# Shaping an antibody Fv against the toxin RelE

The target, the bacterial addiction module toxin RelE: MQVVYSQTSAKQLKKLPKNTQVKTLQIINKLKQNPLSGKPLQGGFKHLRSLRIWPYRIVYLFNSNNQTIFINVIQHRKDVYK

The starting Fv, heavy chain (HC) and light chain (LC): VH: QVQLLESGAVLARPGTSVKISCKASGFTYTYSSNHWVKQRPGQGLEWIGGNDTEDGEVMYDPKFQGRVTITADTSTSTVFMELSSLRSEDTAVYYCARLVYNLEMYWGQGTLVTVSS VL: DIQMTQSPSSLSASVGDRVTITCKASQDIINVLSWYQQKPEKAPKSLIYYYNYLADGVPSRFSGSGSGTDYTLTISSLQPEDFATYYCLQLLKGPYTFGGGTKVEIK

Computed backbone of the complex, before any changes:
């Protein structure tokens, strides 16, 4: 099981508070053991899933054909407090 | 269905600027990024730059750095590309595209920009 | 920057032929690549996303494969409507880069 970070998600990970970085990496490591554990995204976004790390979430793509988790973004929830 | 509608063809003089719009419909404003692609007559596709809809971060190909500005108006679901200091080699079709986070891409119809002598 | 070398630049084939188009990246792109079809005077259209996923409405005769630096688009049985130019695009690292294109002619 391979994890690949988009250019965006790599920058976002580095900018997170240190304790959130550690937590995010631990959750990604757990995701490698169960890549389908994230919630499928609504609205017809094929193969996209998300995992919550409040107030952030990881949006990722799992391709079973190459056993790869592609981390698209690690983003602040924009609907939090809005 | 996702639809991207670009502004109409432009005839411009060298040294001026052009601003092209791209309006999205049937599209959520999340889980995607906007991109601009150039195609000269009879030539291949060339990426210009893009912006992420979530954080507004902008990235440009160094070839266009300093001449291109990508902006967005989220209230109208519209993105813009402004290209300045126009030259004859800027005559091309300019496509907007929306890259969904699953790596699928949706394309606008293209905007012809003609830079006359 | 990641360079994409697409080959051949053009080809001519008969209806029913198996056609292969290749893209080679200057460094490992870890399957983060898509394929597009462009017909004359039209915008590009998605064929394959994330190296081997078939886009909606694309016939099953189209397939994508590859890994590392070497990627292939295959048309298992060429049809008259497949006359077009095909492009790969790497989406791993900006600036994003297209292959030079492959023009497919049917004879």
């Amino acid at each position: 099981m391979q994890v690949v970070y988009s250019q965006t998600s790599a920058k976002q990970l580095k900018k997170l508070p240190k304790n959130t970085q550690v937590k995010t990496l631990q959750i990604i490591n757990k995701l490698k053991q169960n890549p389908l554990s994230g919630k499928p995204l609504q609205g017809g976004f094929k193969h996209l899933r998300s995992l919550r790390i409040w107030p952030y979430r990881i949006v990722y793509l799992f391709n079973s054909n190459n056993q790869t988790i592609f981390i698209n973004v690690i983003q602040h929830r924009k609907d939090v407090y809005k | 269905q996702v639809q991207l509608l670009e502004s109409g063809a432009v005839l411009a003089r060298p040294g001026t600027s052009v601003k092209i719009s791209c309006k999205a419909s049937g599209f959520t404003y999340t889980y995607s990024s906007n991109h601009w692609v150039k195609q000269r007559p009879g030539q291949g596709l060339e990426w210009i730059g893009g912006n992420d809809t979530e954080d507004g971060e902008v990235m440009y190909d160094p070839k266009f750095q300093g001449r291109v500005t990508i902006t967005a108006d989220t209230s109208t679901s519209t993105v813009f590309m402004e290209l300045s200091s126009l030259r004859s080699e800027d005559t091309a079709v300019y496509y907007c595209a929306r890259l969904v986070y699953n790596l699928e891409m949706y394309w606008g119809q293209g905007t012809l920009v003609t830079v006359s002598s | 920057d990641i360079q994409m070398t697409q080959s051949p630049s053009s080809l001519s084939a008969s209806v029913g032929d198996r056609v292969t188009i290749t893209c080679k990246a200057s460094q490992d792109i870890i399957n983060v690549l898509s394929w597009y079809q462009q017909k004359p005077e039209k915008a590009p259209k998605s064929l394959i996303y994330y190296y081997n996923y078939l886009a909606d409405g694309v016939p099953s005769r189209f397939s994508g494969s590859g890994s590392g630096t070497d990627y292939t688009l295959t048309i298992s049985s060429l049809q008259p409507e497949d006359f077009a130019t095909y492009y790969c695009l790497q989406l791993l690292k900006g600036p994003y880069t297209f292959g030079g294109g492959t023009k497919v002619e049917i004879k």

Numbering runs sequentially along each chain. Binder residues carry HC or LC, and unlabelled residues belong to the target.

The site spans a helix bearing Q7, T8, K11, Q12 and K15, strands bearing V4, V59, L61, N63, F70, N72 and V73, and loops bearing L41, F45, H47, L48, N65 and N66. Nothing here is measured: the structures are predicted, and every effect on binding is a computer model's judgement of the interface.

Each step mutates the baseline, the best design so far, and is compared with it.

## HC CDR3 and LC CDR2

Q: What does HC Y101F + LC N52Q do?

A: It scores about level with the baseline and is not kept. HC F101 retains the tyrosine's contacts with L48 and V73 and its backbone hydrogen bond to N72, adding L41, F45 and V59 as the pose shifts. However, HC Y31 leaves L41, F45 and R57, and LC Q52 loses the asparagine's hydrogen bond to N63. Gains and losses may cancel.

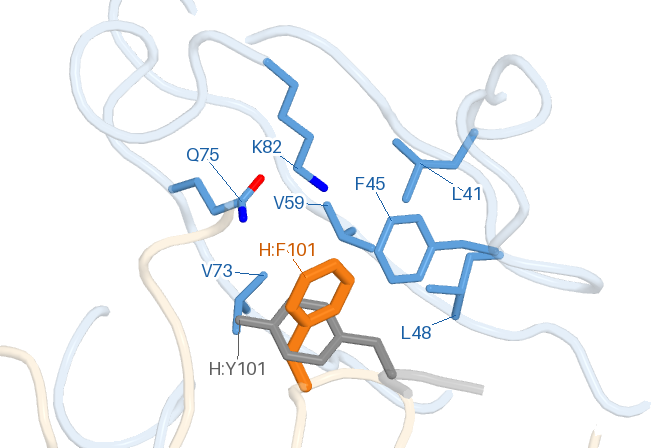
HC Y101F beside L41, F45, L48, V59 and V73, with the old side chain gray, the new one orange and target residues blue. Throughout, dashed lines are the polar contacts of just the one model drawn; the discussion ignores those that don't recur across predictions.

Q: How does LC Y53T + LC D56Q fare?

A: It scores far below the baseline. LC Y53 lies against H47 and N63 and hydrogen-bonds to the F62 backbone, while LC D56 forms a salt bridge with K46. Threonine lacks the reach and glutamine the charge, so either could matter. The model cannot place the variant reliably.

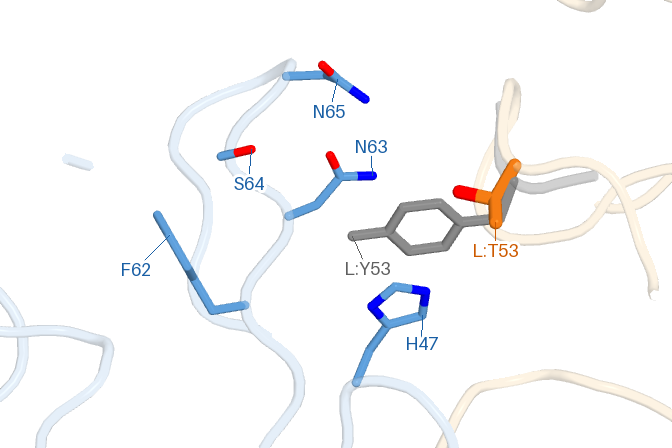
LC Y53T, laid onto the earlier design's pose, near H47, F62 and N63.

Q: What about LC Y49N + LC Y53L?

A: This pair is expected to be a much weaker binder. Both tyrosines rest on H47, and leucine cannot make LC Y53's hydrogen bond to F62. The new pose is uncertain, so the lost rings are only a plausible cause.

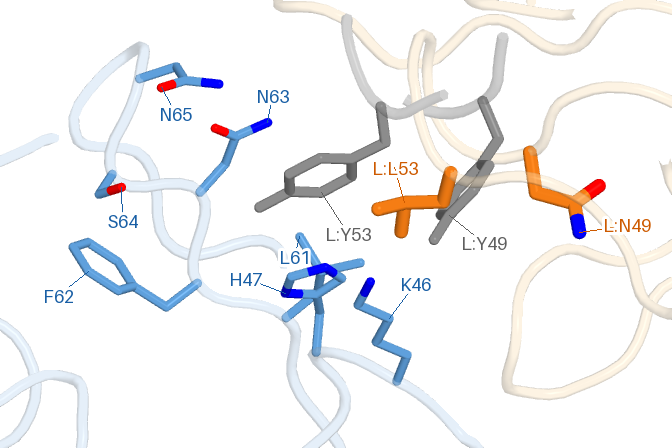
LC Y49N + LC Y53L near H47, F62 and N63.

Q: What comes of LC Y50W?

A: The design falls far below the baseline. LC Y50 sits against L61 and N63, where tryptophan is bulkier and offers no hydroxyl. It may fit poorly, though no dependable pose emerges to show how.

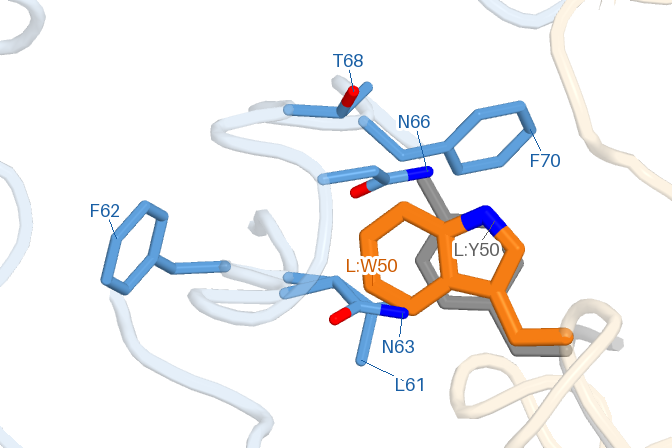
LC Y50W near L61, N63, N66 and F70.

Q: And LC Y51G?

A: A weaker binder is expected. Glycine removes the ring that leans on N66 and may also loosen the loop. Again, the binder's position is unresolved.

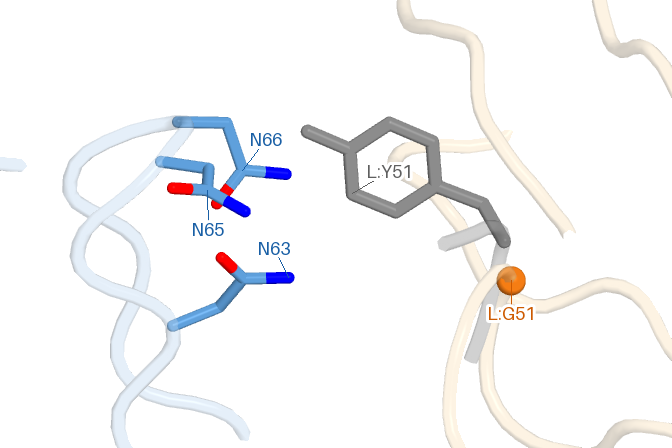
LC Y51G beside N63, N65 and N66.

Q: What happens with HC Y101F + LC N52G?

A: It scores below the baseline. The pose shifts and HC F101 makes the same contacts as in the first step, but LC G52 has no lasting hold where asparagine met N63 and N65. The two steps differ only at LC 52, suggesting that a polar side chain serves better there than none.

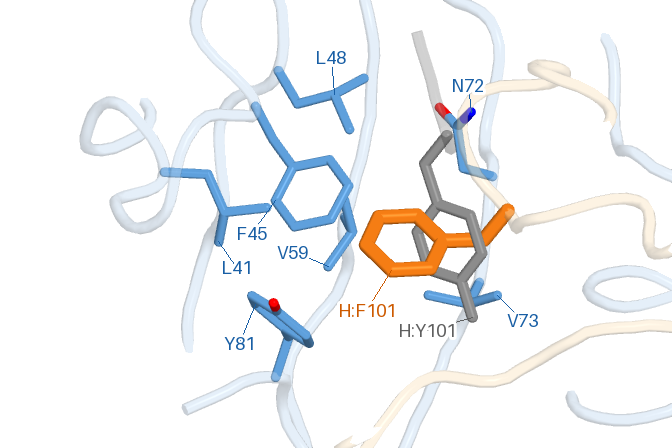
HC Y101F among L41, F45, L48, V59, N72 and V73.

## The hydrophobic face and the CDR1 loops

Q: What is the effect of HC L103V + LC I30V?

A: The pair is expected to be a much stronger binder and becomes the baseline. HC V103 only grazes L61, which leucine pressed against, and LC V30 keeps isoleucine's contact with V4. The pose shifts: HC Y31 trades L41, F45 and R57 for T8 and V73, and HC E54 gains a salt bridge with K78. Smaller side chains may let the binder settle differently, but neither mutation can be credited alone.

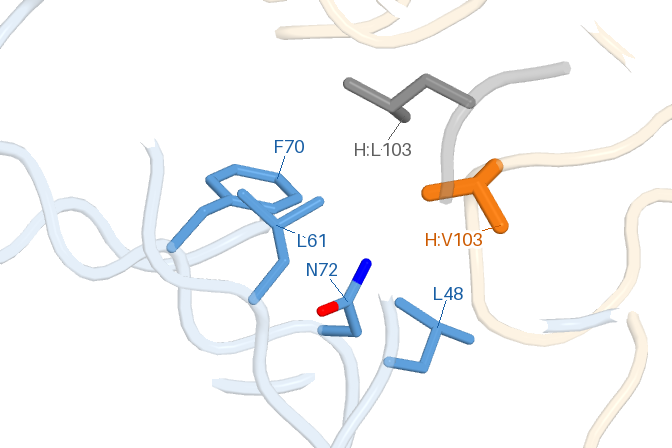
HC L103V near L48, L61, F70 and N72.

Q: How does HC V100G + LC K93N compare?

A: It scores far below the new baseline. Glycine gives up HC V100's hydrophobic contact with F45, while LC 93 only brushes Q7 either way. HC Y31 also leaves T8 and V73, and hydrogen bonds gained to T8 and Q75 apparently do not compensate.

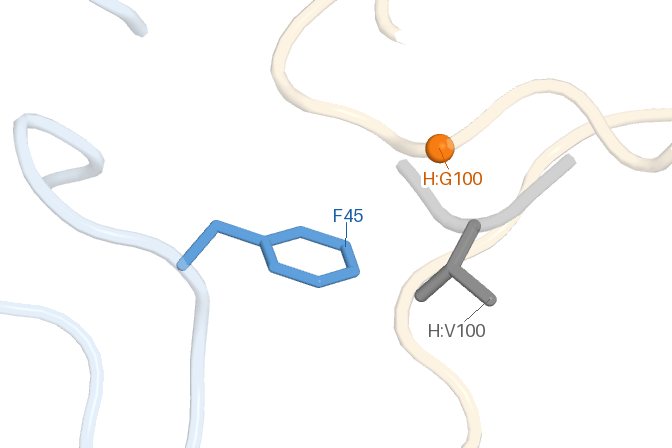
HC V100G next to F45.

Q: What does HC Y29H + LC Y49G bring?

A: The variant is expected to be a weaker binder. HC H29 still meets V80 but loses the tyrosine's packing and backbone hydrogen bond at K82. LC G49 drops a faint contact with H47, and the LC Y50 hydrogen bond to N66 disappears. Either mutation could be responsible.

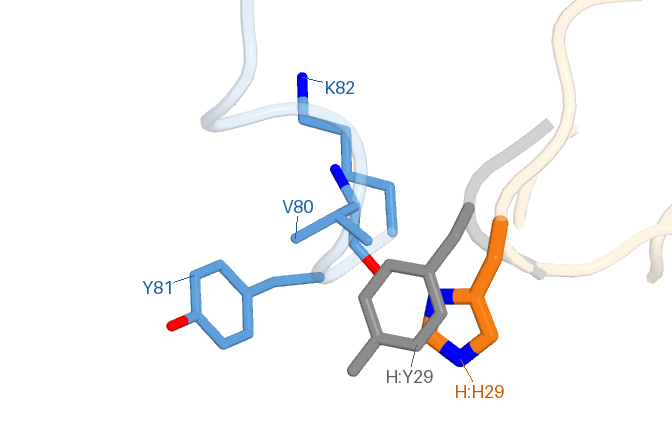
HC Y29H beside V80, Y81 and K82.

Q: Where does HC Y29L + LC N31R land?

A: It lands far below the baseline. HC L29 leaves V80 and K82 and merely skims D79. The long LC R31 rests on N66 without asparagine's hydrogen bond, and LC Y50 loses its bond to N66 too. That disruption may contribute, but the mutations are not separated.

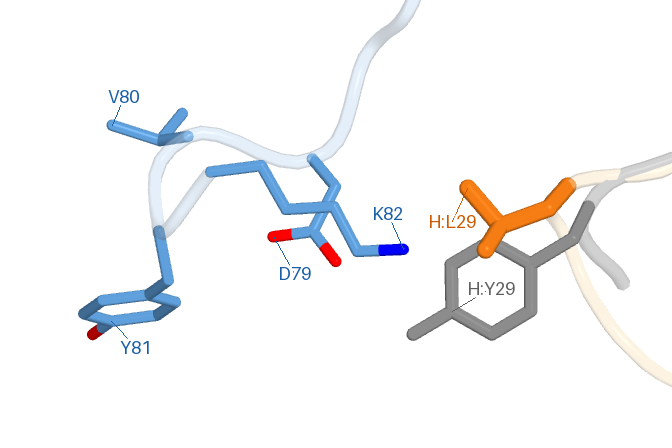
HC Y29L near D79, V80 and K82.

## Around N63, N66 and F45

Q: What follows from LC Y53G?

A: A much weaker binder is expected. The tyrosine covers H47, L61 and N63 and bonds to the F62 backbone. Glycine keeps none of this, and LC Y50 loses its bond to N66. This single mutation supports the idea that losing LC Y53 also hurt the earlier threonine and leucine variants.

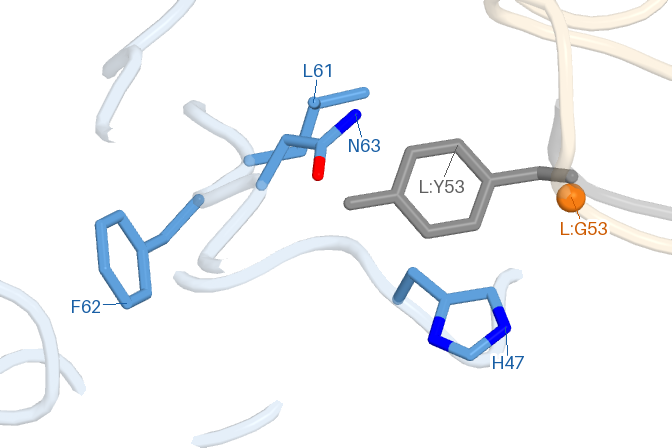
LC Y53G near H47, L61, F62 and N63.

Q: How does LC Y50W + LC L92F perform?

A: It scores below the baseline. LC W50 keeps L61, N63 and F70 and adds T68, but the hydrogen bonds from LC 50 and LC N31 to N66 both go. LC 92 remains only marginally in touch with Q7. With the earlier tryptophan result, this suggests that a larger ring is a poor substitute for tyrosine here.

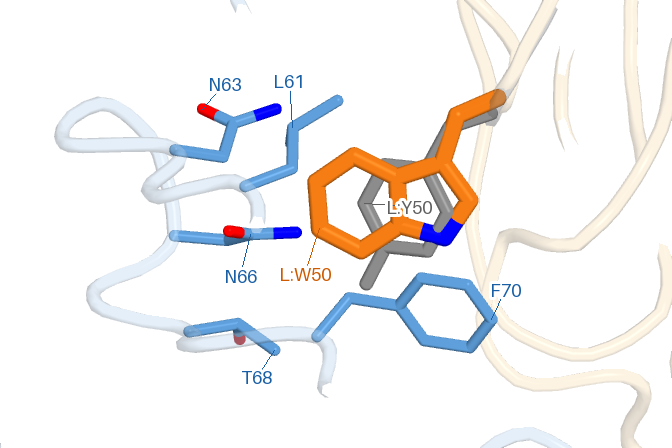
LC Y50W among L61, N63, N66, T68 and F70.

Q: What about HC Y29H + HC V100G?

A: This combination scores far below the baseline. HC H29 now only grazes V80 and K82, and HC G100 hardly reaches F45. HC T30 picks up F45, but HC Y31 again leaves T8 and V73. Both steps containing HC V100G fall sharply, which implicates the valine without isolating it.

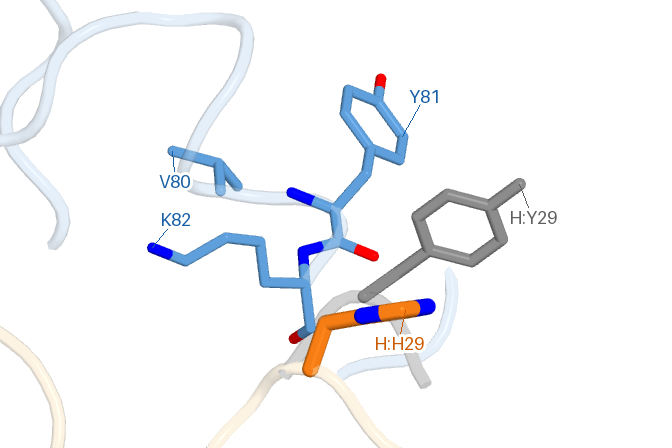
HC Y29H near V80, Y81 and K82, with the old binder laid onto the new pose.

Q: And LC N31D + LC L92F?

A: It is expected to be a weaker binder. LC D31 preserves the hydrogen bond to N66, and LC F92 skims Q7 as leucine does. The visible losses lie elsewhere, in the LC Y50 bond to N66 and the HC E57 salt bridge with K15. Contacts at the mutated positions do not explain the drop.

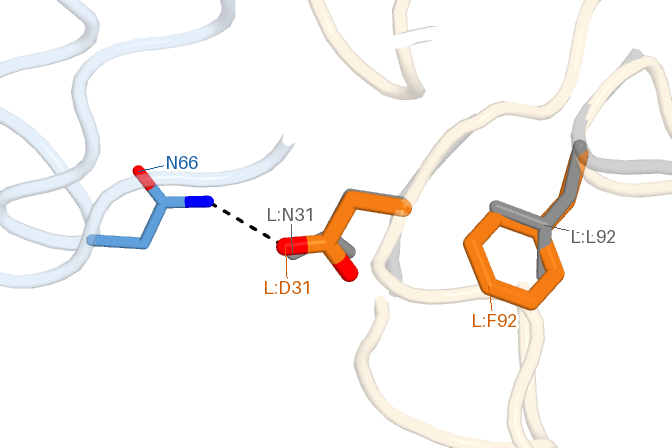
LC N31D + LC L92F, with target N66.

## The strands and their flanking loops

Q: What does HC N102H do?

A: It scores above the baseline and is carried forward. Histidine keeps asparagine's contact with S6 and hydrogen bond to T8, but loses the bond to the N72 backbone, and HC E54 parts from K78. The polar ring may fill this spot better, although the contacts themselves do not account for the gain.

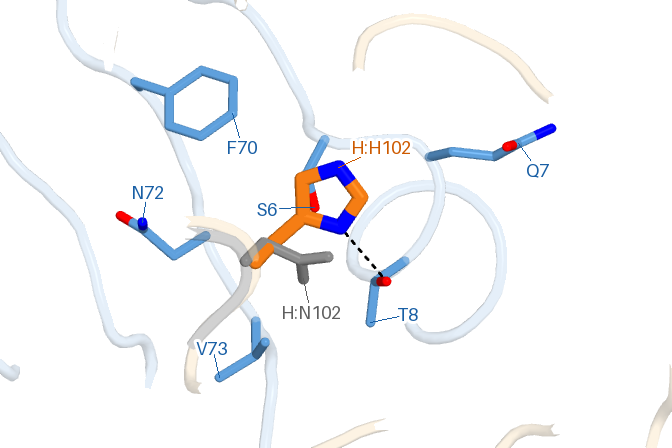
HC N102H near S6, T8, F70 and N72.

Q: How does LC Y51V turn out?

A: The design scores below the baseline. The tyrosine only lightly touches N63, N65 and N66, yet with valine that contact fades and the hydrogen bonds from LC N31, LC Y50 and LC N52 vanish too. New HC contacts with F70 and L48 do not offset this. Since glycine also scores lower, the ring may help hold its neighbours in position.

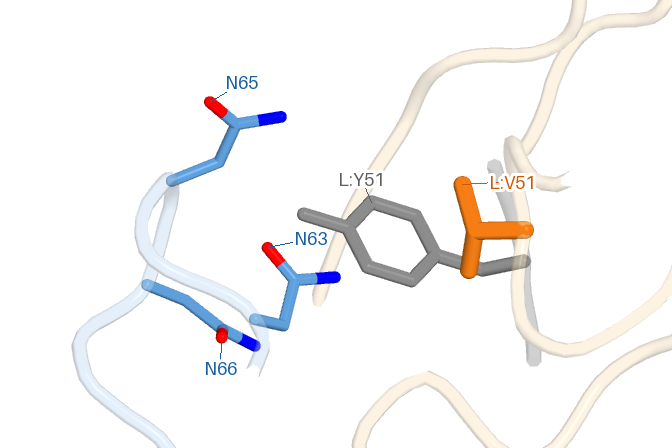
LC Y51V beside N63, N65 and N66.

Q: What results from HC Y29D + HC V103L?

A: The pair is expected to be a stronger binder and becomes the baseline. The restored HC L103 sits against L48 and L61, which valine only brushes. HC D29 leaves V80 and just reaches R57, while HC T30 gains F45. Fuller hydrophobic packing or an acid near arginine could help. Either way, the earlier large gain does not seem to need valine at HC 103 to persist.

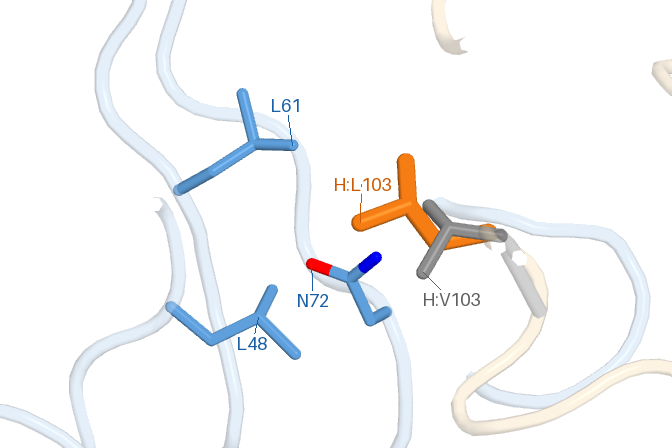
HC V103L near L48, L61 and N72.

Q: What changes with LC V30L?

A: It scores about the same as the baseline, so valine stays. Both side chains lie against V4, suggesting that this contact tolerates a slightly larger aliphatic residue.

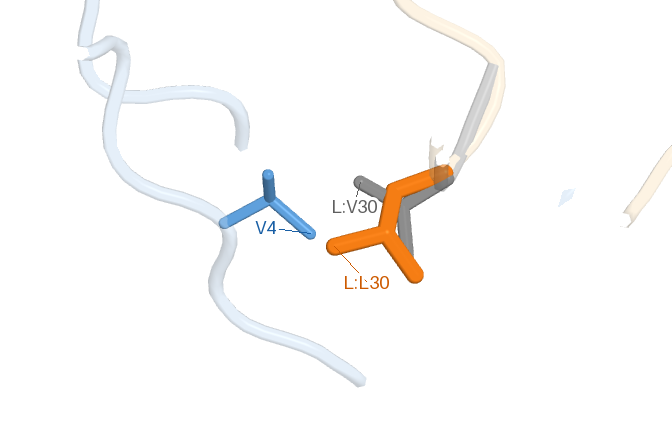
LC V30L next to V4.

## The resulting interface

The best design carries HC Y29D + HC N102H + LC I30V, with HC 103 back at leucine. It scores far above the start, and its interface is predicted with confidence.

Its sequence: VH: QVQLLESGAVLARPGTSVKISCKASGFTDTYSSNHWVKQRPGQGLEWIGGNDTEDGEVMYDPKFQGRVTITADTSTSTVFMELSSLRSEDTAVYYCARLVYHLEMYWGQGTLVTVSS VL: DIQMTQSPSSLSASVGDRVTITCKASQDIVNVLSWYQQKPEKAPKSLIYYYNYLADGVPSRFSGSGSGTDYTLTISSLQPEDFATYYCLQLLKGPYTFGGGTKVEIK

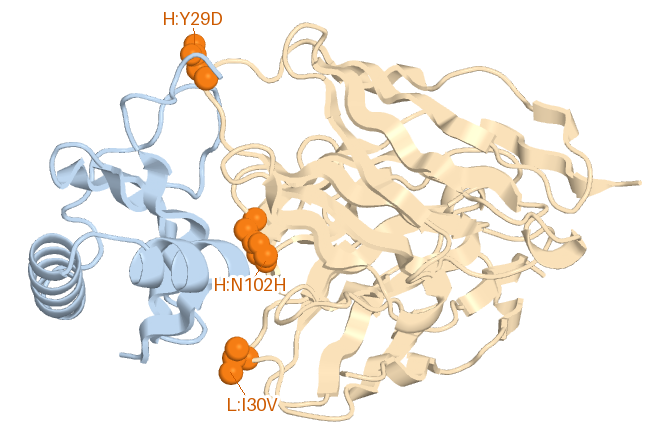
The whole final complex, with the target pale blue, the binder pale orange and side chains that differ from the start as orange spheres.

## What RelE wants from a binder

The predictions favor hydrophobic cover from HC CDR3: valine at HC 100 against F45, an aromatic at HC 101 over L41, F45, L48, V59 and V73, and an aliphatic residue at HC 103 near L48 and L61. At HC 102, beside S6 and T8, they prefer histidine to asparagine.

On the light chain, they favor tyrosines at LC 50, 51 and 53, whose rings and hydroxyls suit the partly polar stretch from L61 to N66. The best design keeps asparagines at LC 31 and 52, bonding to N66 and N63, and valine or leucine serves at LC 30 against V4. HC D52, D55 and E57 meet the helix lysines, though no step tests those acids.

The predictions argue against replacing those LC tyrosines, even with tryptophan at LC 50, and against glycine at LC 52 or, less directly, HC 100. They also discourage disturbing the hydrogen bonds around N66, whose loss repeatedly accompanies weaker predicted binding.